The target is a DUF4240 domain-containing protein from Actinomycetes.

Target sequence: MTTDPVLAARLRQCAVRDQELAKVPGKTAEDVDRWMRVAAENERFLWDVLHDRGWPGHTLVGEQGSADAMLVVQHASQDRKLQRFALGCLIEAVDAGDADAAHVAYLTDRIHLHARVPLRYGTQYERNEHGQYRLLPVEDPETLDERRARMGLEPLDVFERRLREVSGRADVLEERS

Starting minibinder sequence: MDDLLDIAASAKNITELFKLEDEEEEKAKGDPEALAEVDKVFHFVLSYDNPFGMDGSEPSTAKEVFKKR

In silico complex, binder last:
């Protein structure tokens, strides 16, 4: 049971609003602008949560509420200070056993993506003009799966195989040797 | 604003997106408000063009990456 079900519900609402706008087919500039405004509202809300409560962990908002906060922070690109602050809060919650270590890996890679530096955990892909996905550059590829394992992520090849099985979409391009 | 969004959304990949951002930053050189707008728009586009469907299908854990759109 969560100790703050009202906060959990509000985080759920943030994620649902974001996802509804993200799924609008054939987005116009107006659709994207509306999505940016919702993202900004979600960012302001998450700032308040982080300052007042730290990372909204499993005890406070449940696993779903924490996942909803993670969705919000991954889209918090308009204020890059938010992602860095959230990462610190999230690491503290993970150290306390109250959050998902995989979220640390994903958020770290988002920060790296926006900074144009190689990923640490290999969690971000780009889509080419043919609809094929390619993993973005990763630092120290020889130890990638070790780093992934420490964060609770499956080996990269296992993840990519599962992705092909679920998506039914164009190929995931292999890393060139 | 709308022009920047159109420019950023036209990028075919992340390499092109970064090149377009650099070009717009050079045009805005010396204008902090314009630079902030370029940063805001380009990084928002970057944030939603993530692997496997940033259009709201991205999960918050590795397990949820496999959800269908």
């Amino acid at each position: 049971m969560t100790t703050d079900p009202v906060l959990a519900a509000r985080l759920r609402q943030c994620a649902v609003r974001d996802q509804e706008l993200a799924k609008v087919p054939g987005k116009t500039a107006e659709d994207v602008d509306r999505w940016m405004r919702v993202a900004a509202e979600n960012e302001r809300f998450l700032w308040d949560v982080l300052h007042d409560r730290g990372w909204p962990g499993h005890t406070l908002v449940g696993e779903q509420g924490s996942a909803d906060a993670m969705l919000v922070v991954q889209h918090a690109s308009q204020d890059r200070k938010l992602q860095r602050f959230a990462l610190g809060c999230l690491i503290e919650a993970v150290d306390a056993g109250d959050a998902d270590a995989a979220h640390v890996a994903y958020l770290t890679d988002r920060i790296h993506l926006h900074a144009r530096v190689p990923l640490r955990y290999g969690t971000q892909y780009e889509r080419n003009e043919h609809g094929q996905y390619r993993l973005l550059p990763v630092e120290d590829p020889e130890t990638l799966d070790e780093r992934r394992a420490r964060m609770g992520l499956e080996p990269l090849d296992v993840f990519e195989r599962r992705l092909r099985e679920v998506s039914g979409r164009a190929d995931v391009l292999e890393e060139r040797s | 604003m709308d022009d920047l969004l159109d420019i950023a959304a036209s990028a075919k990949n992340i390499t092109e997106l970064f090149k377009l951002e650099d070009e717009e930053e050079e045009k805005a050189k010396g204008d902090p408000e314009a630079l902030a707008e370029v940063d805001k728009v380009f990084h928002f586009v970057l944030s939603y063009d993530n692997p496997f469907g940033m259009d709201g299908s991205e999960p918050s854990t590795a397990k949820e990456v496999f959800k269908k759109r």

All structures and outcomes described here are computed predictions that no experiment has verified.

The first mutant is D49K, at a binder loop residue that only grazes target Tyr125. Predicted binding shows a loss relative to the starting design. The mutant has no reliable pose, so contacts cannot explain the loss, though a positive charge may be unwelcome on this arginine-rich surface. Asp49 stays.

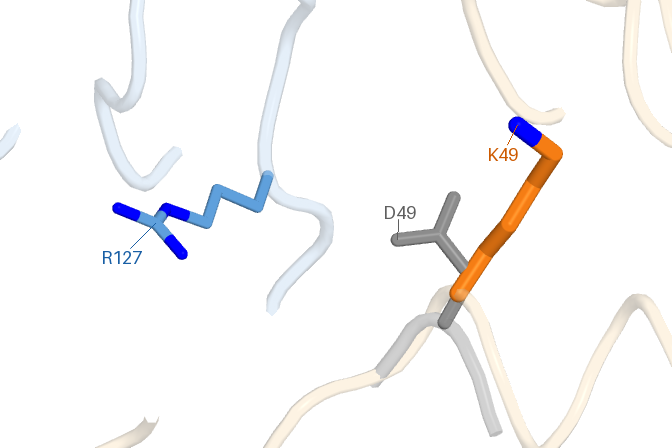
D49K is shown near target Arg127, with the old side chain in gray, the new one in orange and the target's residue in blue. Only one of the repeated predictions is pictured each time, with dashes for its possible hydrogen bonds; a bond that most other predictions lack is treated as absent in the text.

F66I changes a binder loop residue with no lasting target contact. The predicted verdict is a roughly equivalent binder. The pose shifts, Ile66 brushes target Trp35, and binder Phe52 leaves target Tyr125 and Tyr133. Position 66 seems not to need its aromatic ring, but the edit is not kept.

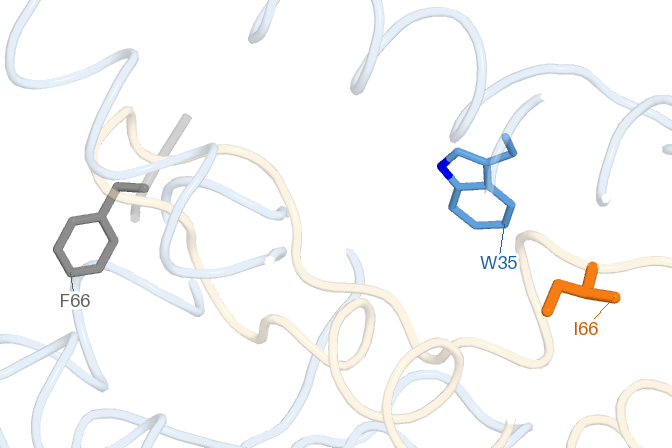
F66I is shown beside target Trp35, with the old binder laid onto the new pose.

S47G+T61S edits binder Ser47 in helix 3, whose backbone hydrogen-bonds to target Arg110, and loop residue Thr61, which has no steady partner. Here the pair raises predicted binding and becomes the best design so far. In a shifted pose, Gly47 keeps the bond, Ser61 lightly touches target Arg127, and binder Lys40 leaves target Gln78. Removing a side chain may let helix 3 settle closer, although this mutant alone cannot separate the edits.

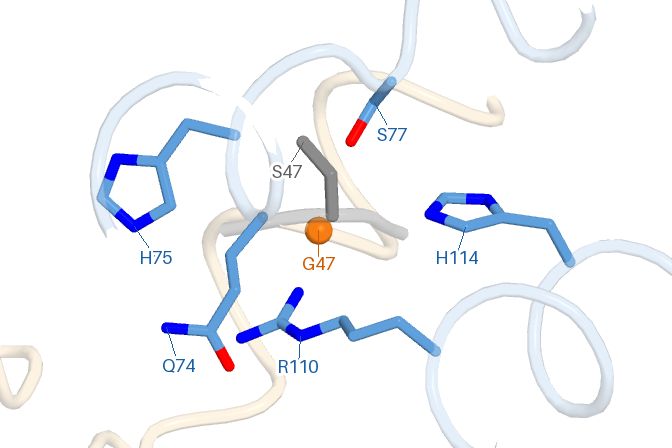
S47G is shown among target Gln74, His75, Ser77, Arg110 and His114.

N13A+V41L alters two marginal contacts: binder loop residue Asn13 with target Glu126, and Val41 in binder helix 3 with target Met36. The modelled interaction loses a great deal of strength against the best design so far. No dependable pose emerges, and such faint contacts do not explain the drop. Asn13 may help start helix 2, or leucine may crowd its neighbours. Both edits are dropped.

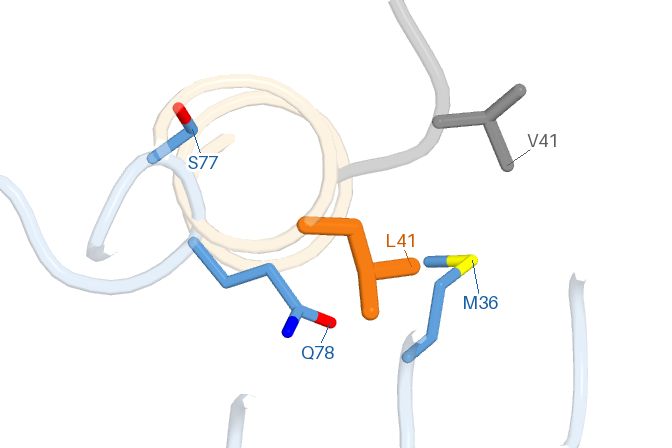
V41L is laid onto the earlier pose, near target Met36, Ser77 and Gln78.

V65L lengthens a binder loop side chain that rests on target Tyr133. The predicted result is near parity with the best design so far. The pose shifts and Leu65 lies against target Lys27 and Trp35, suggesting a mobile tail that trades one patch for another. Val65 stays.

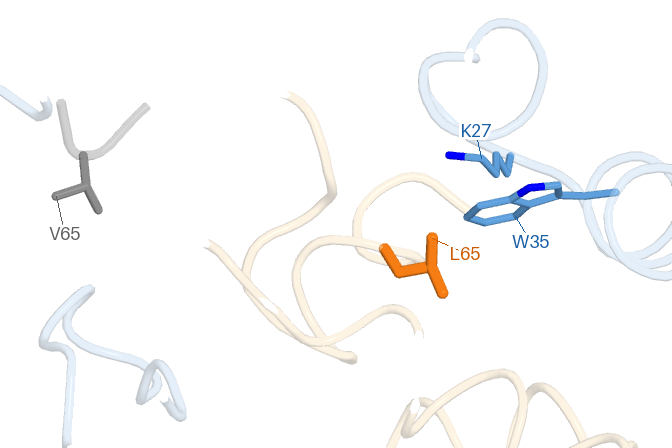
V65L is shown with target Lys27 and Trp35, the old binder laid onto the new pose.

F44D+D49N replaces Phe44 in binder helix 3, which nestles against target Val32, Trp35, Met36 and Gln78, and binder Asp49, now without a steady contact. The computed verdict is a severely impaired binder. It has no trustworthy pose. Putting a carboxylate into a largely hydrophobic patch is the likely cost, though D49N may contribute. Neither edit is kept.

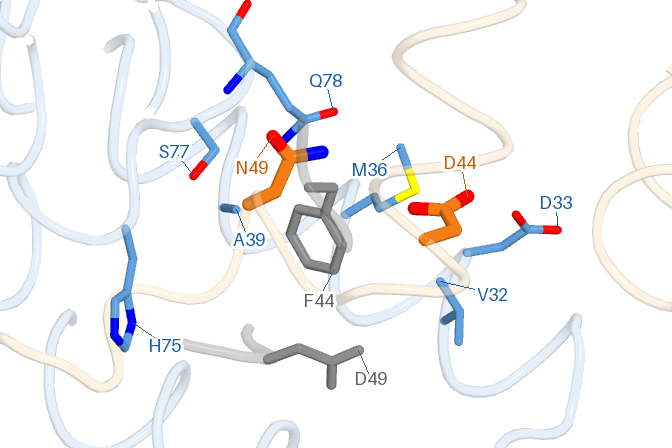
F44D+D49N is laid onto the earlier pose, with target residues including Val32, Met36, His75 and Gln78.

N50D+K68F changes two binder loop residues: Asn50, which touches target Leu113 and hydrogen-bonds to target Gln124, and Lys68, which has no regular partner. Here predicted binding rises, and both edits are carried forward. In the shifted pose, Asp50 hydrogen-bonds to target Gln74 and Phe68 lies against target Lys27 and Val32. Binder Ile14 also reaches target Leu113, and binder Leu46 gains a backbone hydrogen bond to target Arg110. An acid near that arginine and extra nonpolar contact could each help, but their shares are unknown.

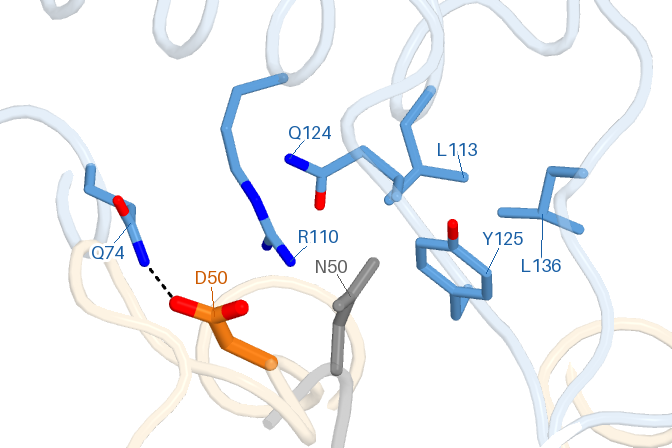
N50D is shown with target Gln74, Arg110, Leu113 and Gln124.

T15Y replaces a threonine in binder helix 2 that hydrogen-bonds to target Glu126 through both backbone and side chain. The predicted interaction loses strength against the best design so far. Tyr15 makes neither bond and merely skims target Pro137. As the pose shifts, binder Asp50 gains a salt bridge to target Arg110 while binder Leu46 loses its bond there. Threonine probably holds its hydroxyl at a distance that suits the glutamate, which tyrosine overshoots. Thr15 stays.

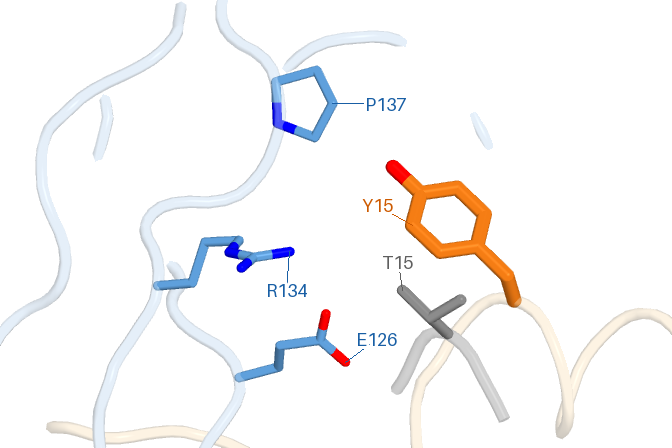
T15Y is shown with target Glu126, Arg134 and Pro137.

N13R+M54R edits binder loop residues Asn13, now hydrogen-bonded to the backbone of target Arg127, and Met54, which sits against target Met70 and Tyr106. The result for predicted binding is a large loss relative to the best design so far. No convincing pose remains. Two long cations may be repelled by the target's arginines, or Arg54 may fit a nonpolar site poorly. The pair is set aside.

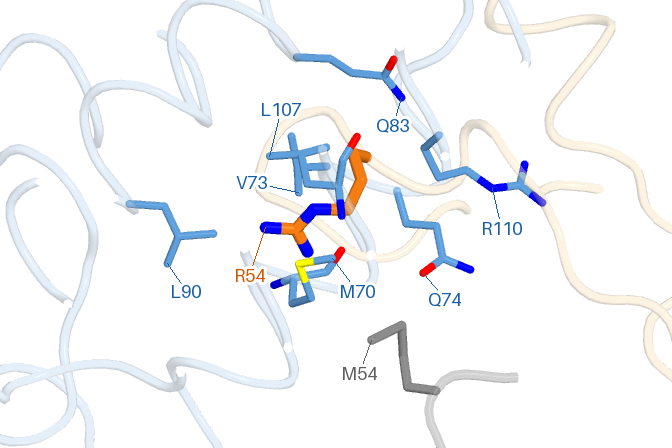
M54R is laid onto the earlier pose, near target Met70, Val73, Gln74 and Arg110.

S61T restores the starting residue at a binder loop position with no steady target contact. The predicted verdict is an improved binder, which becomes the best design so far. Thr61 also has no steady contact, but binder Lys40 returns to target Gln78, so the effect is probably indirect. This suggests that S47G drove the gain from S47G+T61S, although the background has since changed.

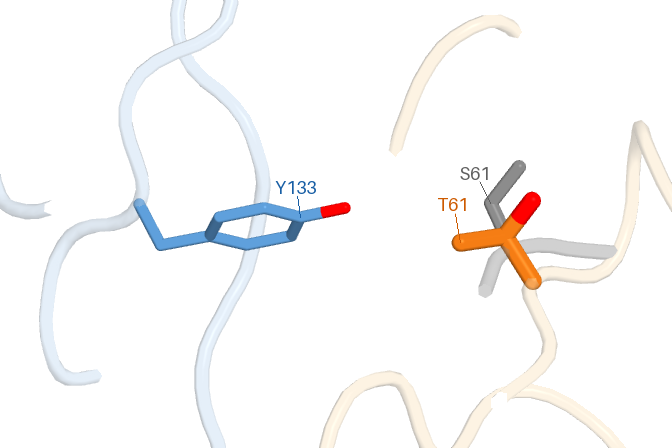
S61T is shown with target Tyr133.

I14P+F18W changes binder helix 2, where Ile14 touches target Leu113 and Glu126, with a backbone hydrogen bond to the latter, and Phe18 leans on target Arg116. Here the pair keeps predicted binding about steady. Pro14 retains the packing but, lacking an amide hydrogen, loses the bond, while Trp18 spans target Leu113 and Arg116. Binder Pro51 gains contact with target Tyr125, and binder Met54 with target Met70 and, by a backbone hydrogen bond, Tyr106. These gains may offset the lost bond. Neither edit is adopted.

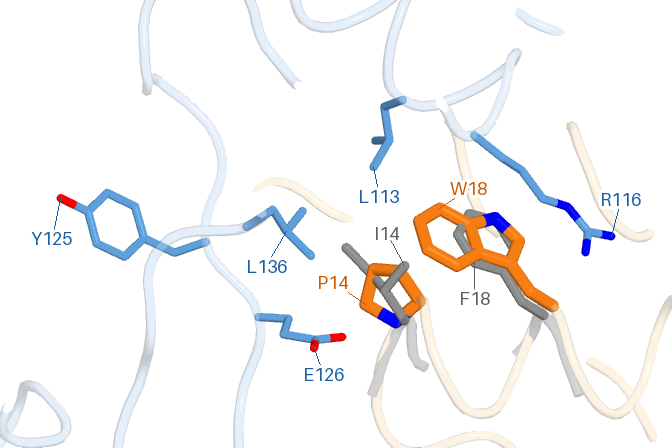
I14P+F18W is shown with target Leu113, Arg116, Tyr125, Glu126 and Leu136.

F44P removes the binder ring that lies against target Trp35, Met36 and Gln78. The modelled interaction is far weaker than that of the best design so far. The mutant cannot be placed with confidence. Proline probably both empties the hydrophobic site and distorts helix 3, so Phe44 stays.

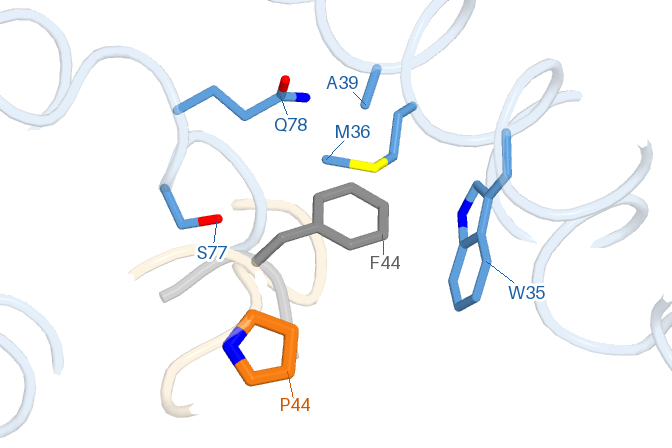
F44P is laid onto the earlier pose, among target Trp35, Met36, Ala39, Ser77 and Gln78.

D55L+K67E edits binder loop residues Asp55, which has no stable contact, and Lys67, which just reaches target Lys27. Predicted binding shows a loss relative to the best design so far. The pose shifts, with Leu55 against target Gln74 and Tyr106 and Glu67 unengaged. The added packing does not explain the loss, which may reflect a less favourable loop shape. Both edits are discarded.

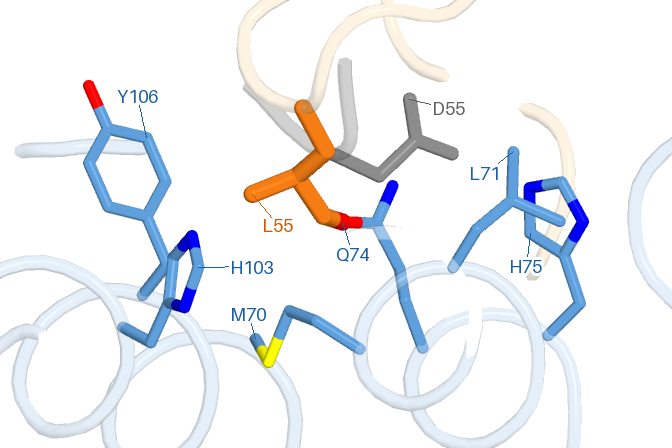
D55L is shown with target Met70, Gln74, His75 and Tyr106.

F44Y+F66M adds a hydroxyl to the binder ring facing target Trp35, Met36 and Gln78, and replaces the unengaged binder Phe66. The predicted verdict is a greatly impaired binder. The pose is different, although Tyr44 meets the same target residues plus Val32, and Met66 lands on target Met70 and His103. Since F66I is tolerated in the starting design, burial of the hydroxyl is a plausible cause, but Met66 could also favour the other pose. Neither edit is kept.

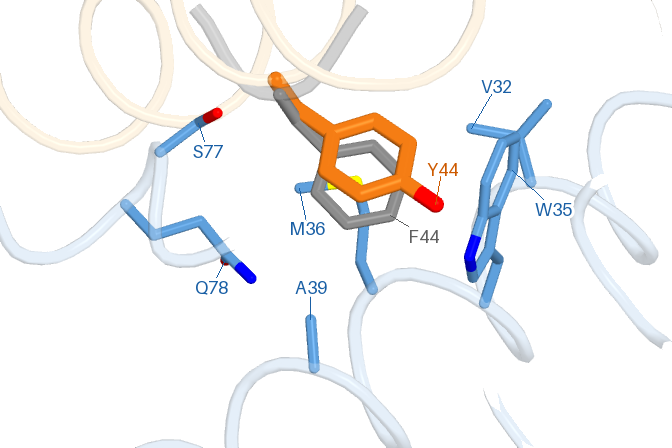
F44Y is shown among target Val32, Trp35, Met36 and Gln78.

F52P+M54P alters the binder loop where Phe52 contacts target Tyr125, Tyr133 and Leu163, and Met54 contacts target Tyr106. Here predicted binding holds roughly steady. In a shifted pose both prolines keep those partners, and Pro52 adds target Phe159 and a backbone hydrogen bond to Tyr106. Binder Asp50 engages target His75, and binder Pro51 moves from target Tyr133 to Tyr106. However, binder Lys40 loses target Gln78, and binder Gly47 loses its bond to target Arg110. The changes appear to cancel, and the pair is not adopted.

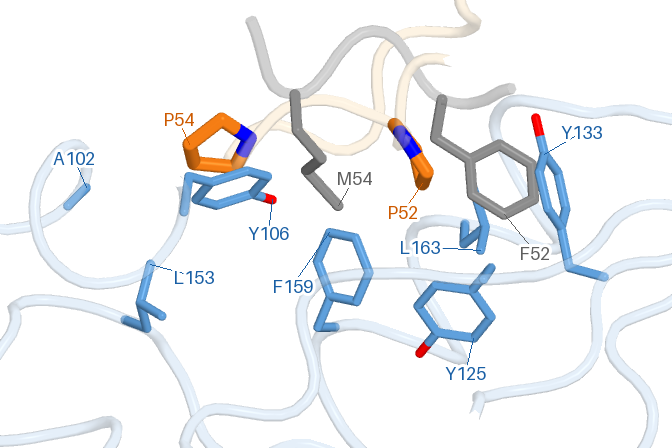
F52P+M54P is shown with target Tyr106, Tyr125, Tyr133, Phe159 and Leu163.

The best design overall is S47G+N50D+K68F, which has a confidently modelled interface and is predicted to bind far better than the start.

Final sequence: MDDLLDIAASAKNITELFKLEDEEEEKAKGDPEALAEVDKVFHFVLGYDDPFGMDGSEPSTAKEVFKFR

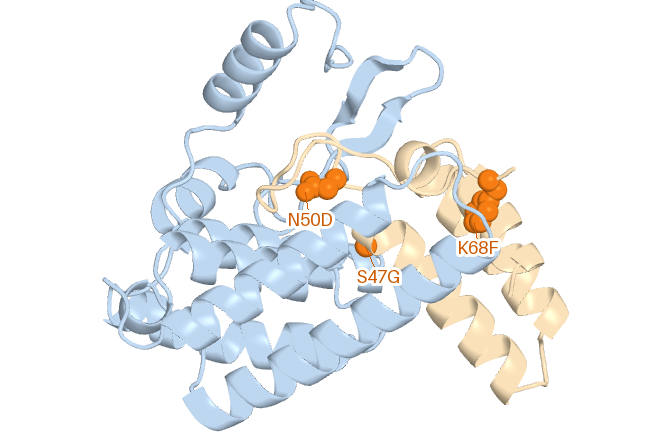
The whole final complex is shown with the target in pale blue, the binder in pale orange and the side chains changed by S47G+N50D+K68F as orange spheres.

The predictions favour a binder anchored by helix 3. Its Phe44 covers target Trp35 and Met36, its His43 and Leu46 meet target His114, and its Tyr48 hydrogen-bonds to target Asp18 and Trp35. The binder backbone at 46, 47 and 49 holds target Arg110, with glycine apparently preferred at 47. Binder acids meet target arginines, Glu21 and Asp22 at Arg116 and Asp39 at Arg80, although no mutant tests these pairs. In helix 2, the short, polar Thr15 suits target Glu126.

Nonpolar side chains of more than one shape appear acceptable at binder positions 14, 18, 52 and 54, and threonine is favoured over serine at 61. Asp50 and Phe68 are favoured together, though neither is among the final model's main contacts. The predictions argue against replacing Phe44, putting lysine at 49 or placing a bulky ring at 15. Less certainly, because the edits come in pairs, they also disfavour changing Asn13, leucine at 41 or 55, arginine at 54 and glutamate at 67.